Researcher: The target is a DUF2141 domain-containing protein: MKKITVSSINPFIGLLLIFFGSSIQAQELPVKVIGIRSLKGNIIINVFKDQTSYDDEKPFKQFKFDKKPMDKGTMTLKLALEPGTYGITLLDDENSNGKIDKNLIRIPKEGFGFSNFFMTKMKKPAFEDFKIDLKAHPVVEIKVKYM

The starting design is a 65-residue minibinder: QSEEQRRDDIKFYANMIKAVIERIIIRAKGGKPDDDFFGFQLSDEEERALLARLMRRLYKLLAQQ

Predicted starting complex, target first:
């Protein structure tokens, strides 16, 4: 006797939901980065929680990524962040000397980007312009630009 | 790398060129531009050099048809 009952609610699905709900604590935010021009150096990600820390250049978290996984200028980063509102900045540090953060002249010559933001003015964006709310499960993209 | 990325870059450089030209015009009329590029205070010579670089990048992208 062959019973092919596809319409029954799969008890395996119900069990999976229970296990998944009990194990969720950390969230890895995928960030799609596009427009990286070379394999030289590393990607530096700074995460800010508000305008003040952004203005003071005091990131809540900083991440550094190797470019080896890049394919045709594109890669996806995984950021371990708790739910909250953040502004994410990117620096393409082609020289691999993370000591140049005070050299403001070099920032326009290196690659830069902001979460879900397209720059249209010659002015540093405000935190409000590129902030994201992780509770909304956003799609996050950073387009790298070079001046 | 993609055609979409090329079009995004063209738009970016066009916007930056417009902004630099507007700043140059404001100064030529005796004004002071409001915008500060990432906190940089560019001289007239530096801003003209930036404009030239942005123009070369735009032309290179347009020639990739």
């Amino acid at each position: 006797m062959k019973k092919i009952t596809v319409s029954s609610i799969n008890p395996f699905i119900g069990l999976l939901l229970i296990f998944f709900g009990s194990s969720i604590q950390a969230q890895e935010l995928p960030v799609k980065v596009i427009g990286i021009r070379s394999l030289k150096g590393n990607i530096i990600i700074n995460v800010f929680k508000d305008q003040t820390s952004y203005d003071d250049e005091k990131p809540f978290k900083q991440f550094k990524f190797d470019k080896k996984p890049m394919d045709k200028g594109t890669m996806t980063l995984k950021l371990a962040l708790e739910p909250g509102t953040y502004g994410i900045t990117l620096l393409d540090d082609e020289n691999s000397n993370g000591k140049i953060d005070k050299n403001l002249i070099r920032i326009p010559k290196e690659g830069f980007g902001f979460s879900n933001f397209f720059m249209t003015k010659m002015k540093k964006p405000a935190f409000e312009d590129f902030k994201i709310d992780l509770k909304a499960h956003p799609v996050v993209e950073i387009k790298v630009k070079y001046m | 790398q993609s055609e979409e990325q090329r079009r995004d870059d063209i738009k970016f450089y066009a916007n930056m060129i417009k902004a630099v030209i507007e700043r140059i015009i404001i100064r030529a009329k005796g004004g002071k531009p409001d915008d500060d590029f990432f906190g940089f205070q560019l001289s007239d010579e530096e801003e003209r050099a930036l404009l030239a670089r942005l123009m070369r990048r735009l032309y290179k992208l347009l020639a990739q048809q």

How does it sit?

Modeller: Every structure and outcome here is a computed prediction, with nothing measured in a lab. The binder's first helix lays Phe12 and Met16 against a nonpolar patch around target Met119 and Met147, while its Asp8 and Asp9 pair with target Lys143 and Lys145. The following loop contributes Phe37, Phe38 and Phe40, and the second helix gathers around Met147, the target's last residue.

Researcher: Binder Phe38, in the loop, touches target Phe112, Phe114, Met119 and Lys124. If we introduce F38L, should we expect improvement?

Modeller: No, expect no meaningful change. Leucine meets target Ile105 and Met119 and forms a backbone hydrogen bond with Met122, so the ring seems dispensable. The starting design remains the running best.

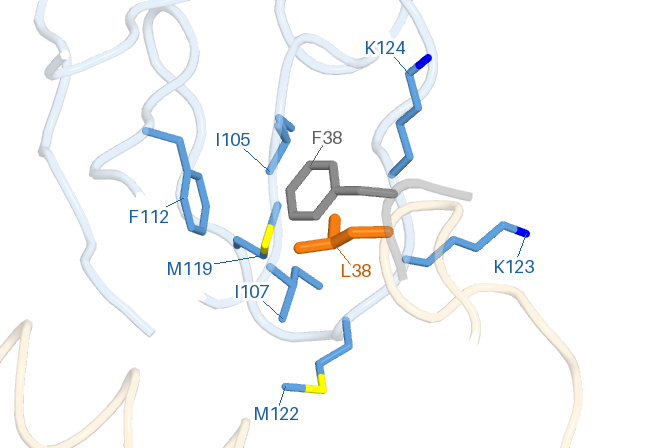
F38L near target Ile105, Phe112, Met119 and Met122, with the old side chain gray, the new one orange and target residues blue. In every panel, a dashed line is a polar contact in that particular model; only those that persist from model to model count as bonds in the text.

Researcher: Binder Lys11, on the first helix, rests against target Phe118. Is K11R likely to harm binding?

Modeller: No, it is likely neutral, and isn't kept. Arginine preserves that contact, probably through its similarly long stem, though its charge sits near target Lys143.

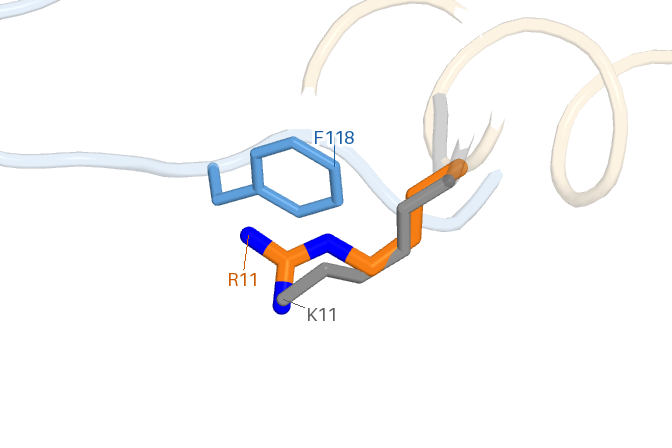
K11R beside target Phe118.

Researcher: Binder Phe12 nestles among target Phe118, Met119, Lys145 and Met147. How does the F12L mutant compare with the running best?

Modeller: It is predicted to bind far worse. No reliable placement emerges, so its contacts are unknown. Leucine may be too small to fill the space the ring occupies.

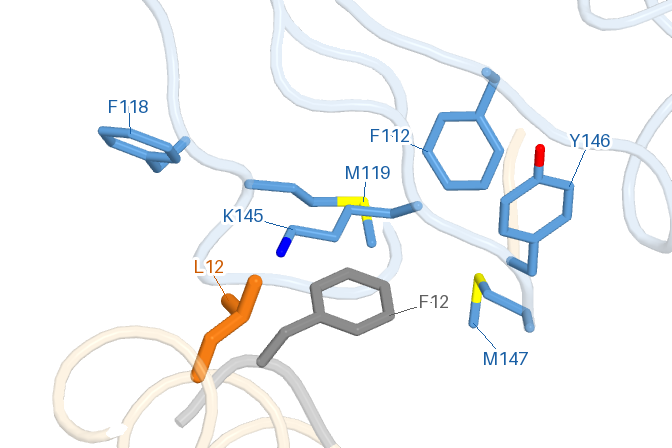
F12L with target Phe118, Met119, Lys145 and Met147.

Researcher: Binder Leu50, on the second helix, leans on target Met147. Is L50K deleterious?

Modeller: Yes, severely so in the prediction. The binder sits differently, with the lysine forming a salt bridge to target Glu57. A charge probably suits the original nonpolar setting poorly.

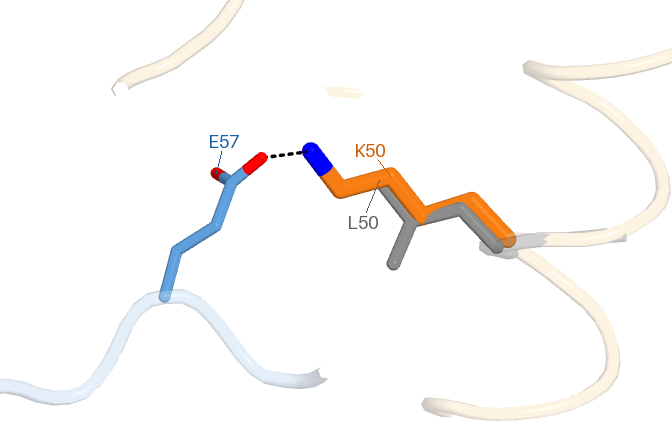
L50K and target Glu57, with the old binder laid onto the new pose.

Researcher: Binder Asp36, in the loop, only grazes target Met122. Should we expect D36S to improve the binder?

Modeller: Yes, improvement is expected, and this mutant becomes the running best. Serine hydrogen-bonds to the backbone of target Lys124, plausibly anchoring the loop. Other contacts shift too, with binder Phe12 trading target Met119 for Phe112.

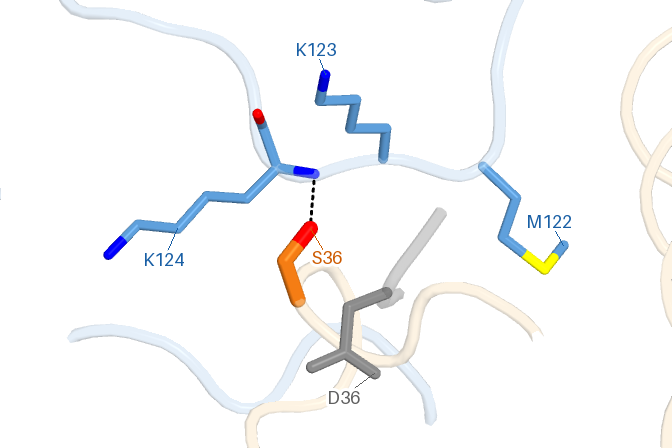
D36S beside target Met122, Lys123 and Lys124.

Researcher: Next door, binder Phe37 contacts target Phe112, Met119, Met122, Lys123 and Met147. Is F37P likely to be harmful?

Modeller: Yes, likely very harmful. Proline doesn't reach target Phe112 or Met147, and binder Ser36 loses its hydrogen bond. Both the missing bulk and proline's constrained backbone could contribute.

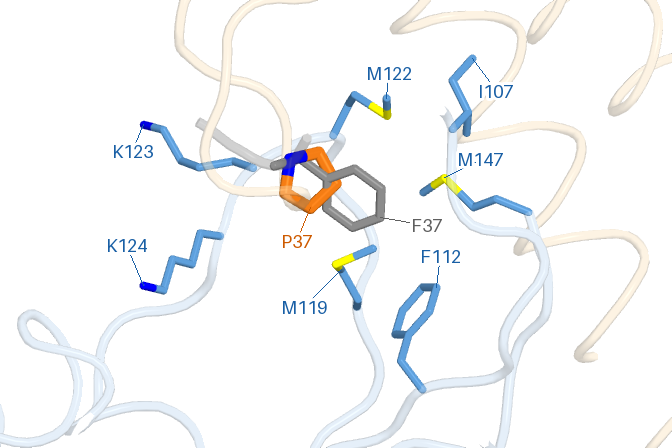
F37P among target Phe112, Met119, Met122, Lys123 and Met147.

Researcher: Binder Phe38 now lies against target Pro108 and Met122. Following F38V, how does binding compare?

Modeller: It is predicted to be comparable, so phenylalanine stays. Valine touches target Ile107 instead. As with leucine, a smaller nonpolar side chain apparently finds other partners here.

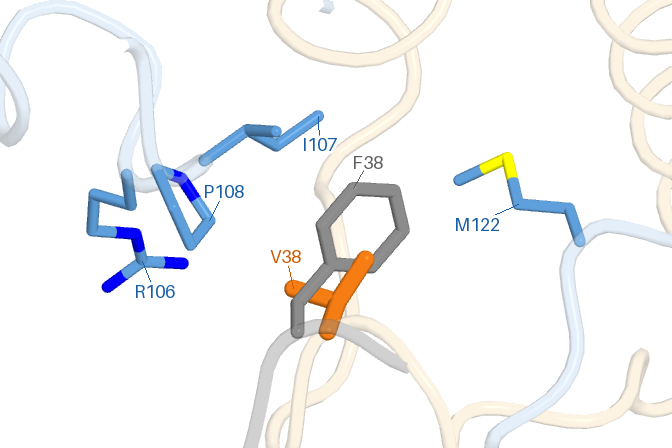
F38V near target Ile107, Pro108 and Met122.

Researcher: Binder Asp34, also in the loop, brushes target Met122 and Lys123. Is D34I deleterious?

Modeller: Yes, predicted binding declines. Isoleucine finds no lasting partner, binder Ser36 loses its hydrogen bond, and binder Phe37 leaves target Phe112. The aspartate may help shape the loop for its neighbours.

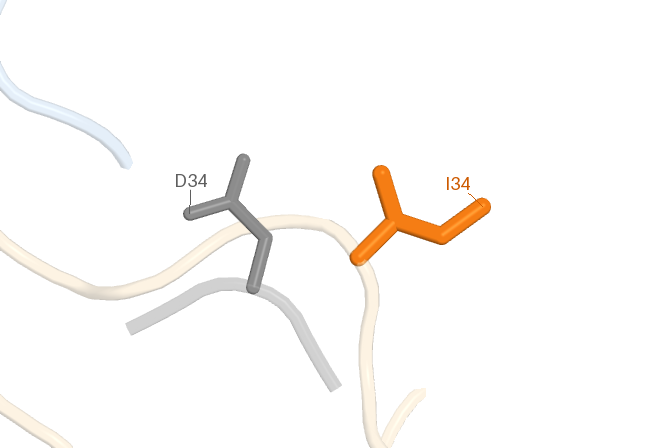
D34I, with the old binder laid onto the new pose and no target residue close enough to draw.

Researcher: Binder Ala19, on the first helix, touches target Met122. If we introduce A19S, should we expect improvement?

Modeller: Yes, expect a gain, and A19S joins D36S in the running best. Serine keeps that contact and adds a hydrogen bond to the same residue's backbone, while binder Glu22 gains a salt bridge with target Lys121. The hydroxyl seems to add a polar anchor with little extra bulk.

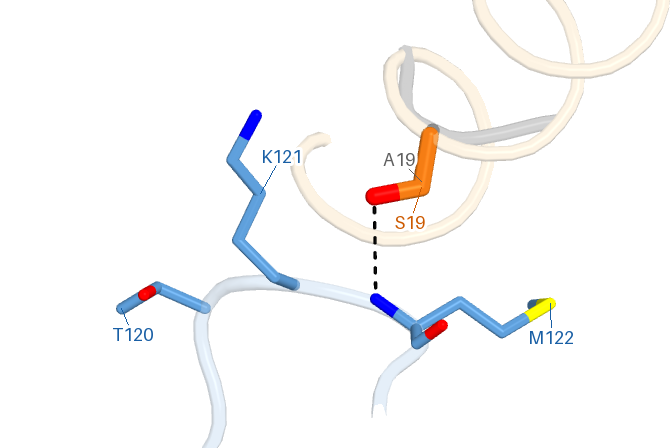
A19S beside target Thr120, Lys121 and Met122.

Researcher: Binder Arg53, on the second helix, touches target Met147 and hydrogen-bonds to its backbone, but also lies against the positive target Lys109. Is R53A likely to hurt?

Modeller: Yes, it is likely harmful. Alanine makes no steady contact, and binder Leu54 also loses target Met147. Arginine's hold on the target's end apparently outweighs any charge repulsion.

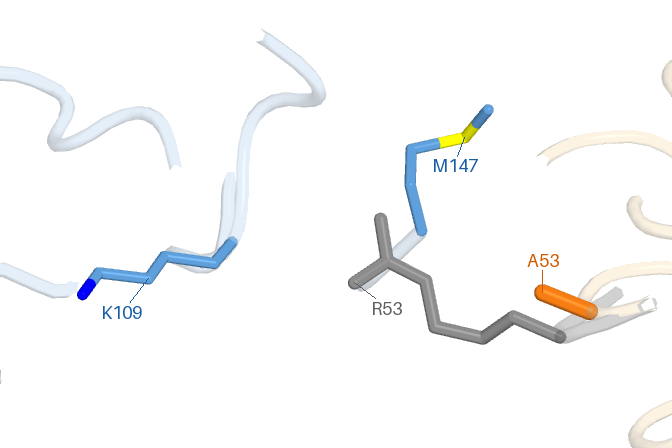
R53A with target Lys109 and Met147.

Researcher: Binder Phe37 still spans target Phe112, Met119, Met122, Lys123 and Met147. With Ser19 in the binder, how does F37P compare with the running best?

Modeller: It is predicted to bind worse. Proline again misses target Phe112 and Met147, and binder Ser36 loses its bond. Binder Arg23 gains a hydrogen bond to target Met122's backbone, but that seems too little to replace the ring.

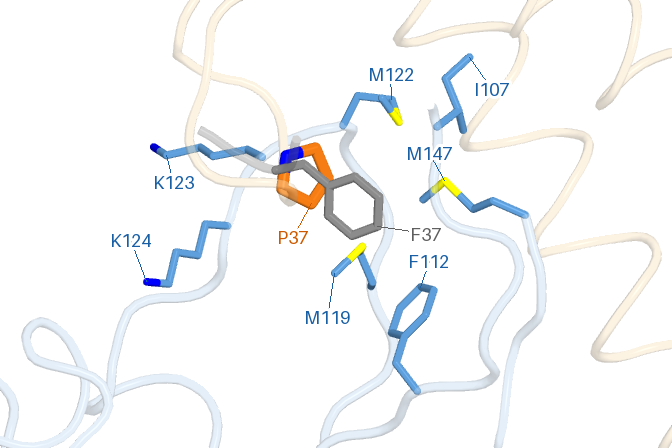
F37P with target Phe112, Met119, Met122 and Met147.

Researcher: Binder Leu42, in the loop, has no consistent contact with the target. Is L42Y deleterious?

Modeller: Yes, a large decline is predicted. Tyrosine reaches target Met122, but the binder loses both the Glu22 salt bridge and the Ser36 hydrogen bond. The larger ring may crowd an already occupied region.

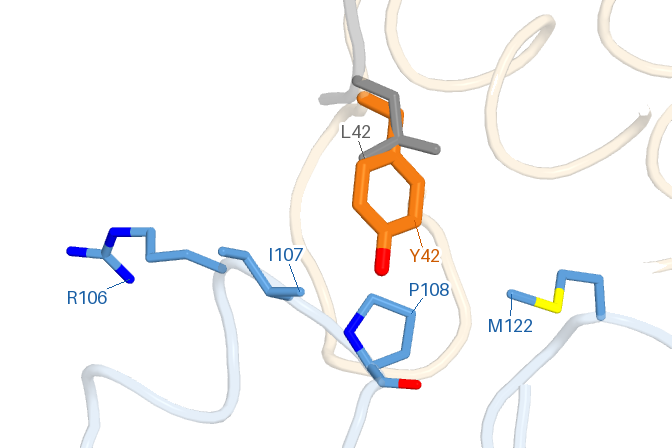
L42Y near target Arg106, Ile107, Pro108 and Met122.

Researcher: Binder Lys11 still rests on target Phe118. Should we expect K11R to improve the present running best?

Modeller: No, expect little change, so lysine stays. Arginine makes the same contact, suggesting again that either long side chain serves.

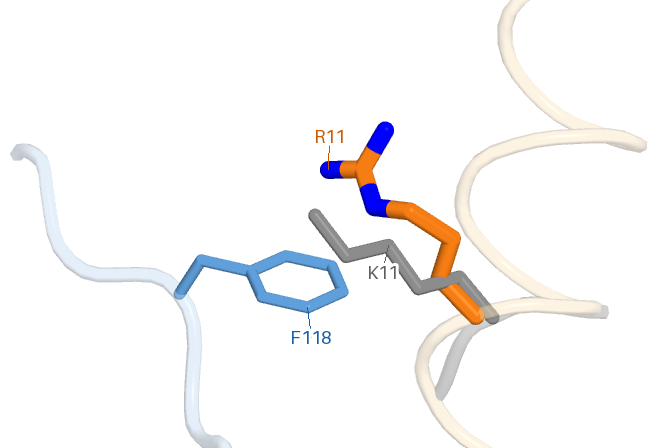
K11R next to target Phe118.

Researcher: Binder Asn15, on the first helix, touches target Thr120. Is N15H likely to be harmful?

Modeller: No, it is likely neutral, and isn't carried forward. Histidine also touches target Thr120, and its ring appears to add little.

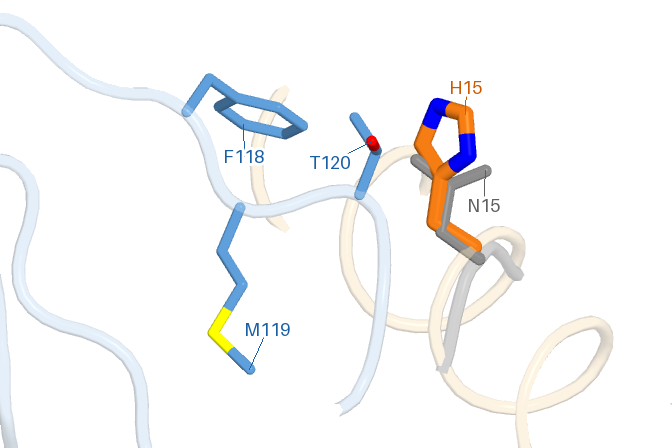
N15H beside target Phe118, Met119 and Thr120.

Researcher: Binder Ser36 hydrogen-bonds to the backbone of target Lys124. Following S36Y, how does the mutant compare?

Modeller: Its modelled binding is worse. Tyrosine lies against target Met122 and gives up that bond, probably because its hydroxyl sits too far out to stand in for serine's.

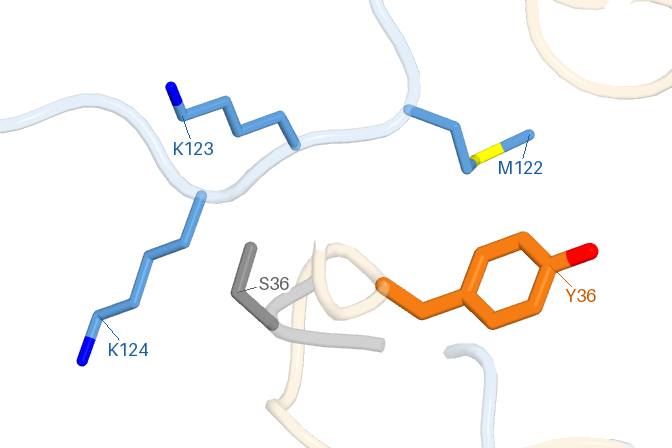
S36Y with target Met122, Lys123 and Lys124.

Researcher: S36D would replace that same hydrogen-bonding serine with the original aspartate. Is it deleterious?

Modeller: Yes, weaker binding is predicted. Aspartate only skims target Met122 and Lys124, and binder Glu22 loses its salt bridge. Despite the target's nearby lysines, a small hydroxyl seems more useful here than a negative charge.

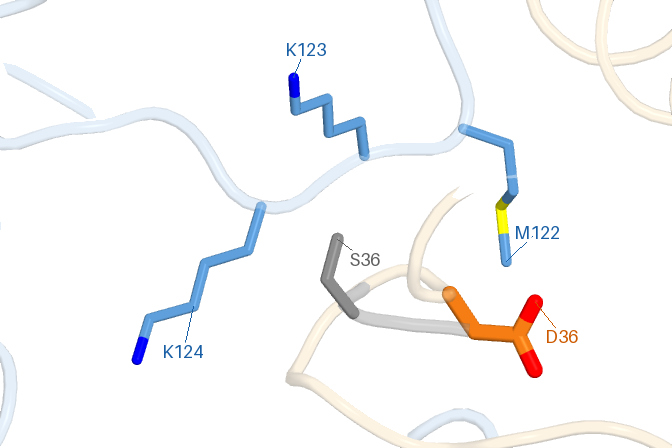
S36D with target Met122, Lys123 and Lys124.

Researcher: Back at binder Asn15, against target Thr120, should we expect N15V to help?

Modeller: No, expect no meaningful change, so asparagine stays. Valine keeps the contact, as histidine does, suggesting that it needs no particular polar group.

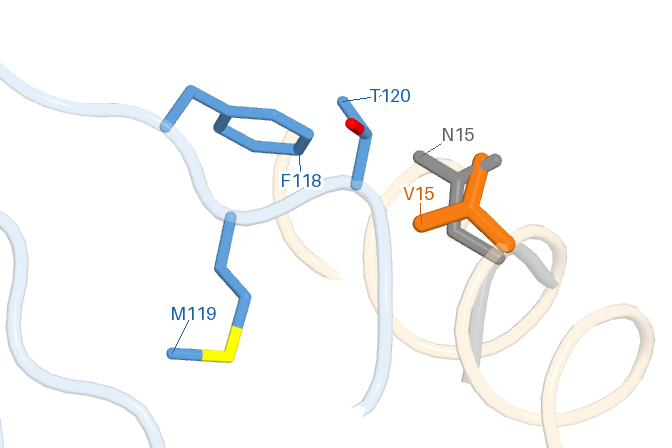
N15V beside target Phe118, Met119 and Thr120.

Researcher: Which design is best overall?

Modeller: The one carrying D36S and A19S, which has a confidently modelled interface and is predicted to bind better than the start: QSEEQRRDDIKFYANMIKSVIERIIIRAKGGKPDDSFFGFQLSDEEERALLARLMRRLYKLLAQQ

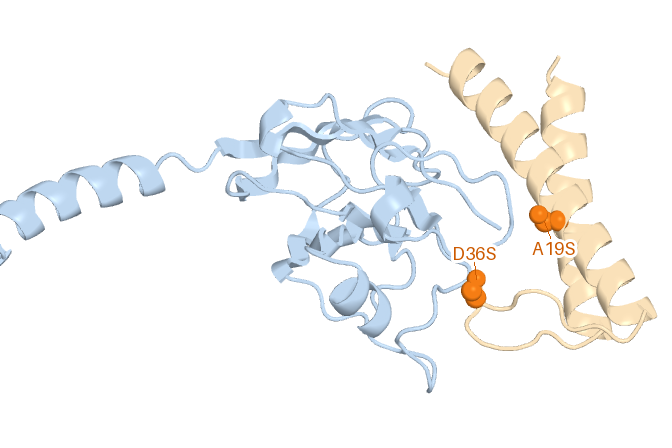
The final complex, with the target pale blue, the binder pale orange and the D36S and A19S side chains as orange spheres.

Researcher: What does this target want from a binder?

Modeller: The predictions favor nonpolar cover for target Met119, Met122 and Met147, edged with hydrogen bonds to the target's backbone. On the binder, that means phenylalanines at 12 and 37, leucine at 50, small hydroxyls at 19 and 36, and an arginine at 53 reaching the target's end. Binder Asp8, Asp9, Tyr13, Met16, Glu22 and Arg57 also make contacts, though no mutant tests them. Positions 11, 15 and 38 accept the substitutions tried without a predicted gain.

The predictions argue against shrinking position 12 to leucine, placing proline at 37 or lysine at 50, trimming 53 to alanine, and using aspartate or tyrosine at 36. They also favor keeping binder Asp34 and Leu42, which hardly touch the target but may let the loop sit where its neighbours can.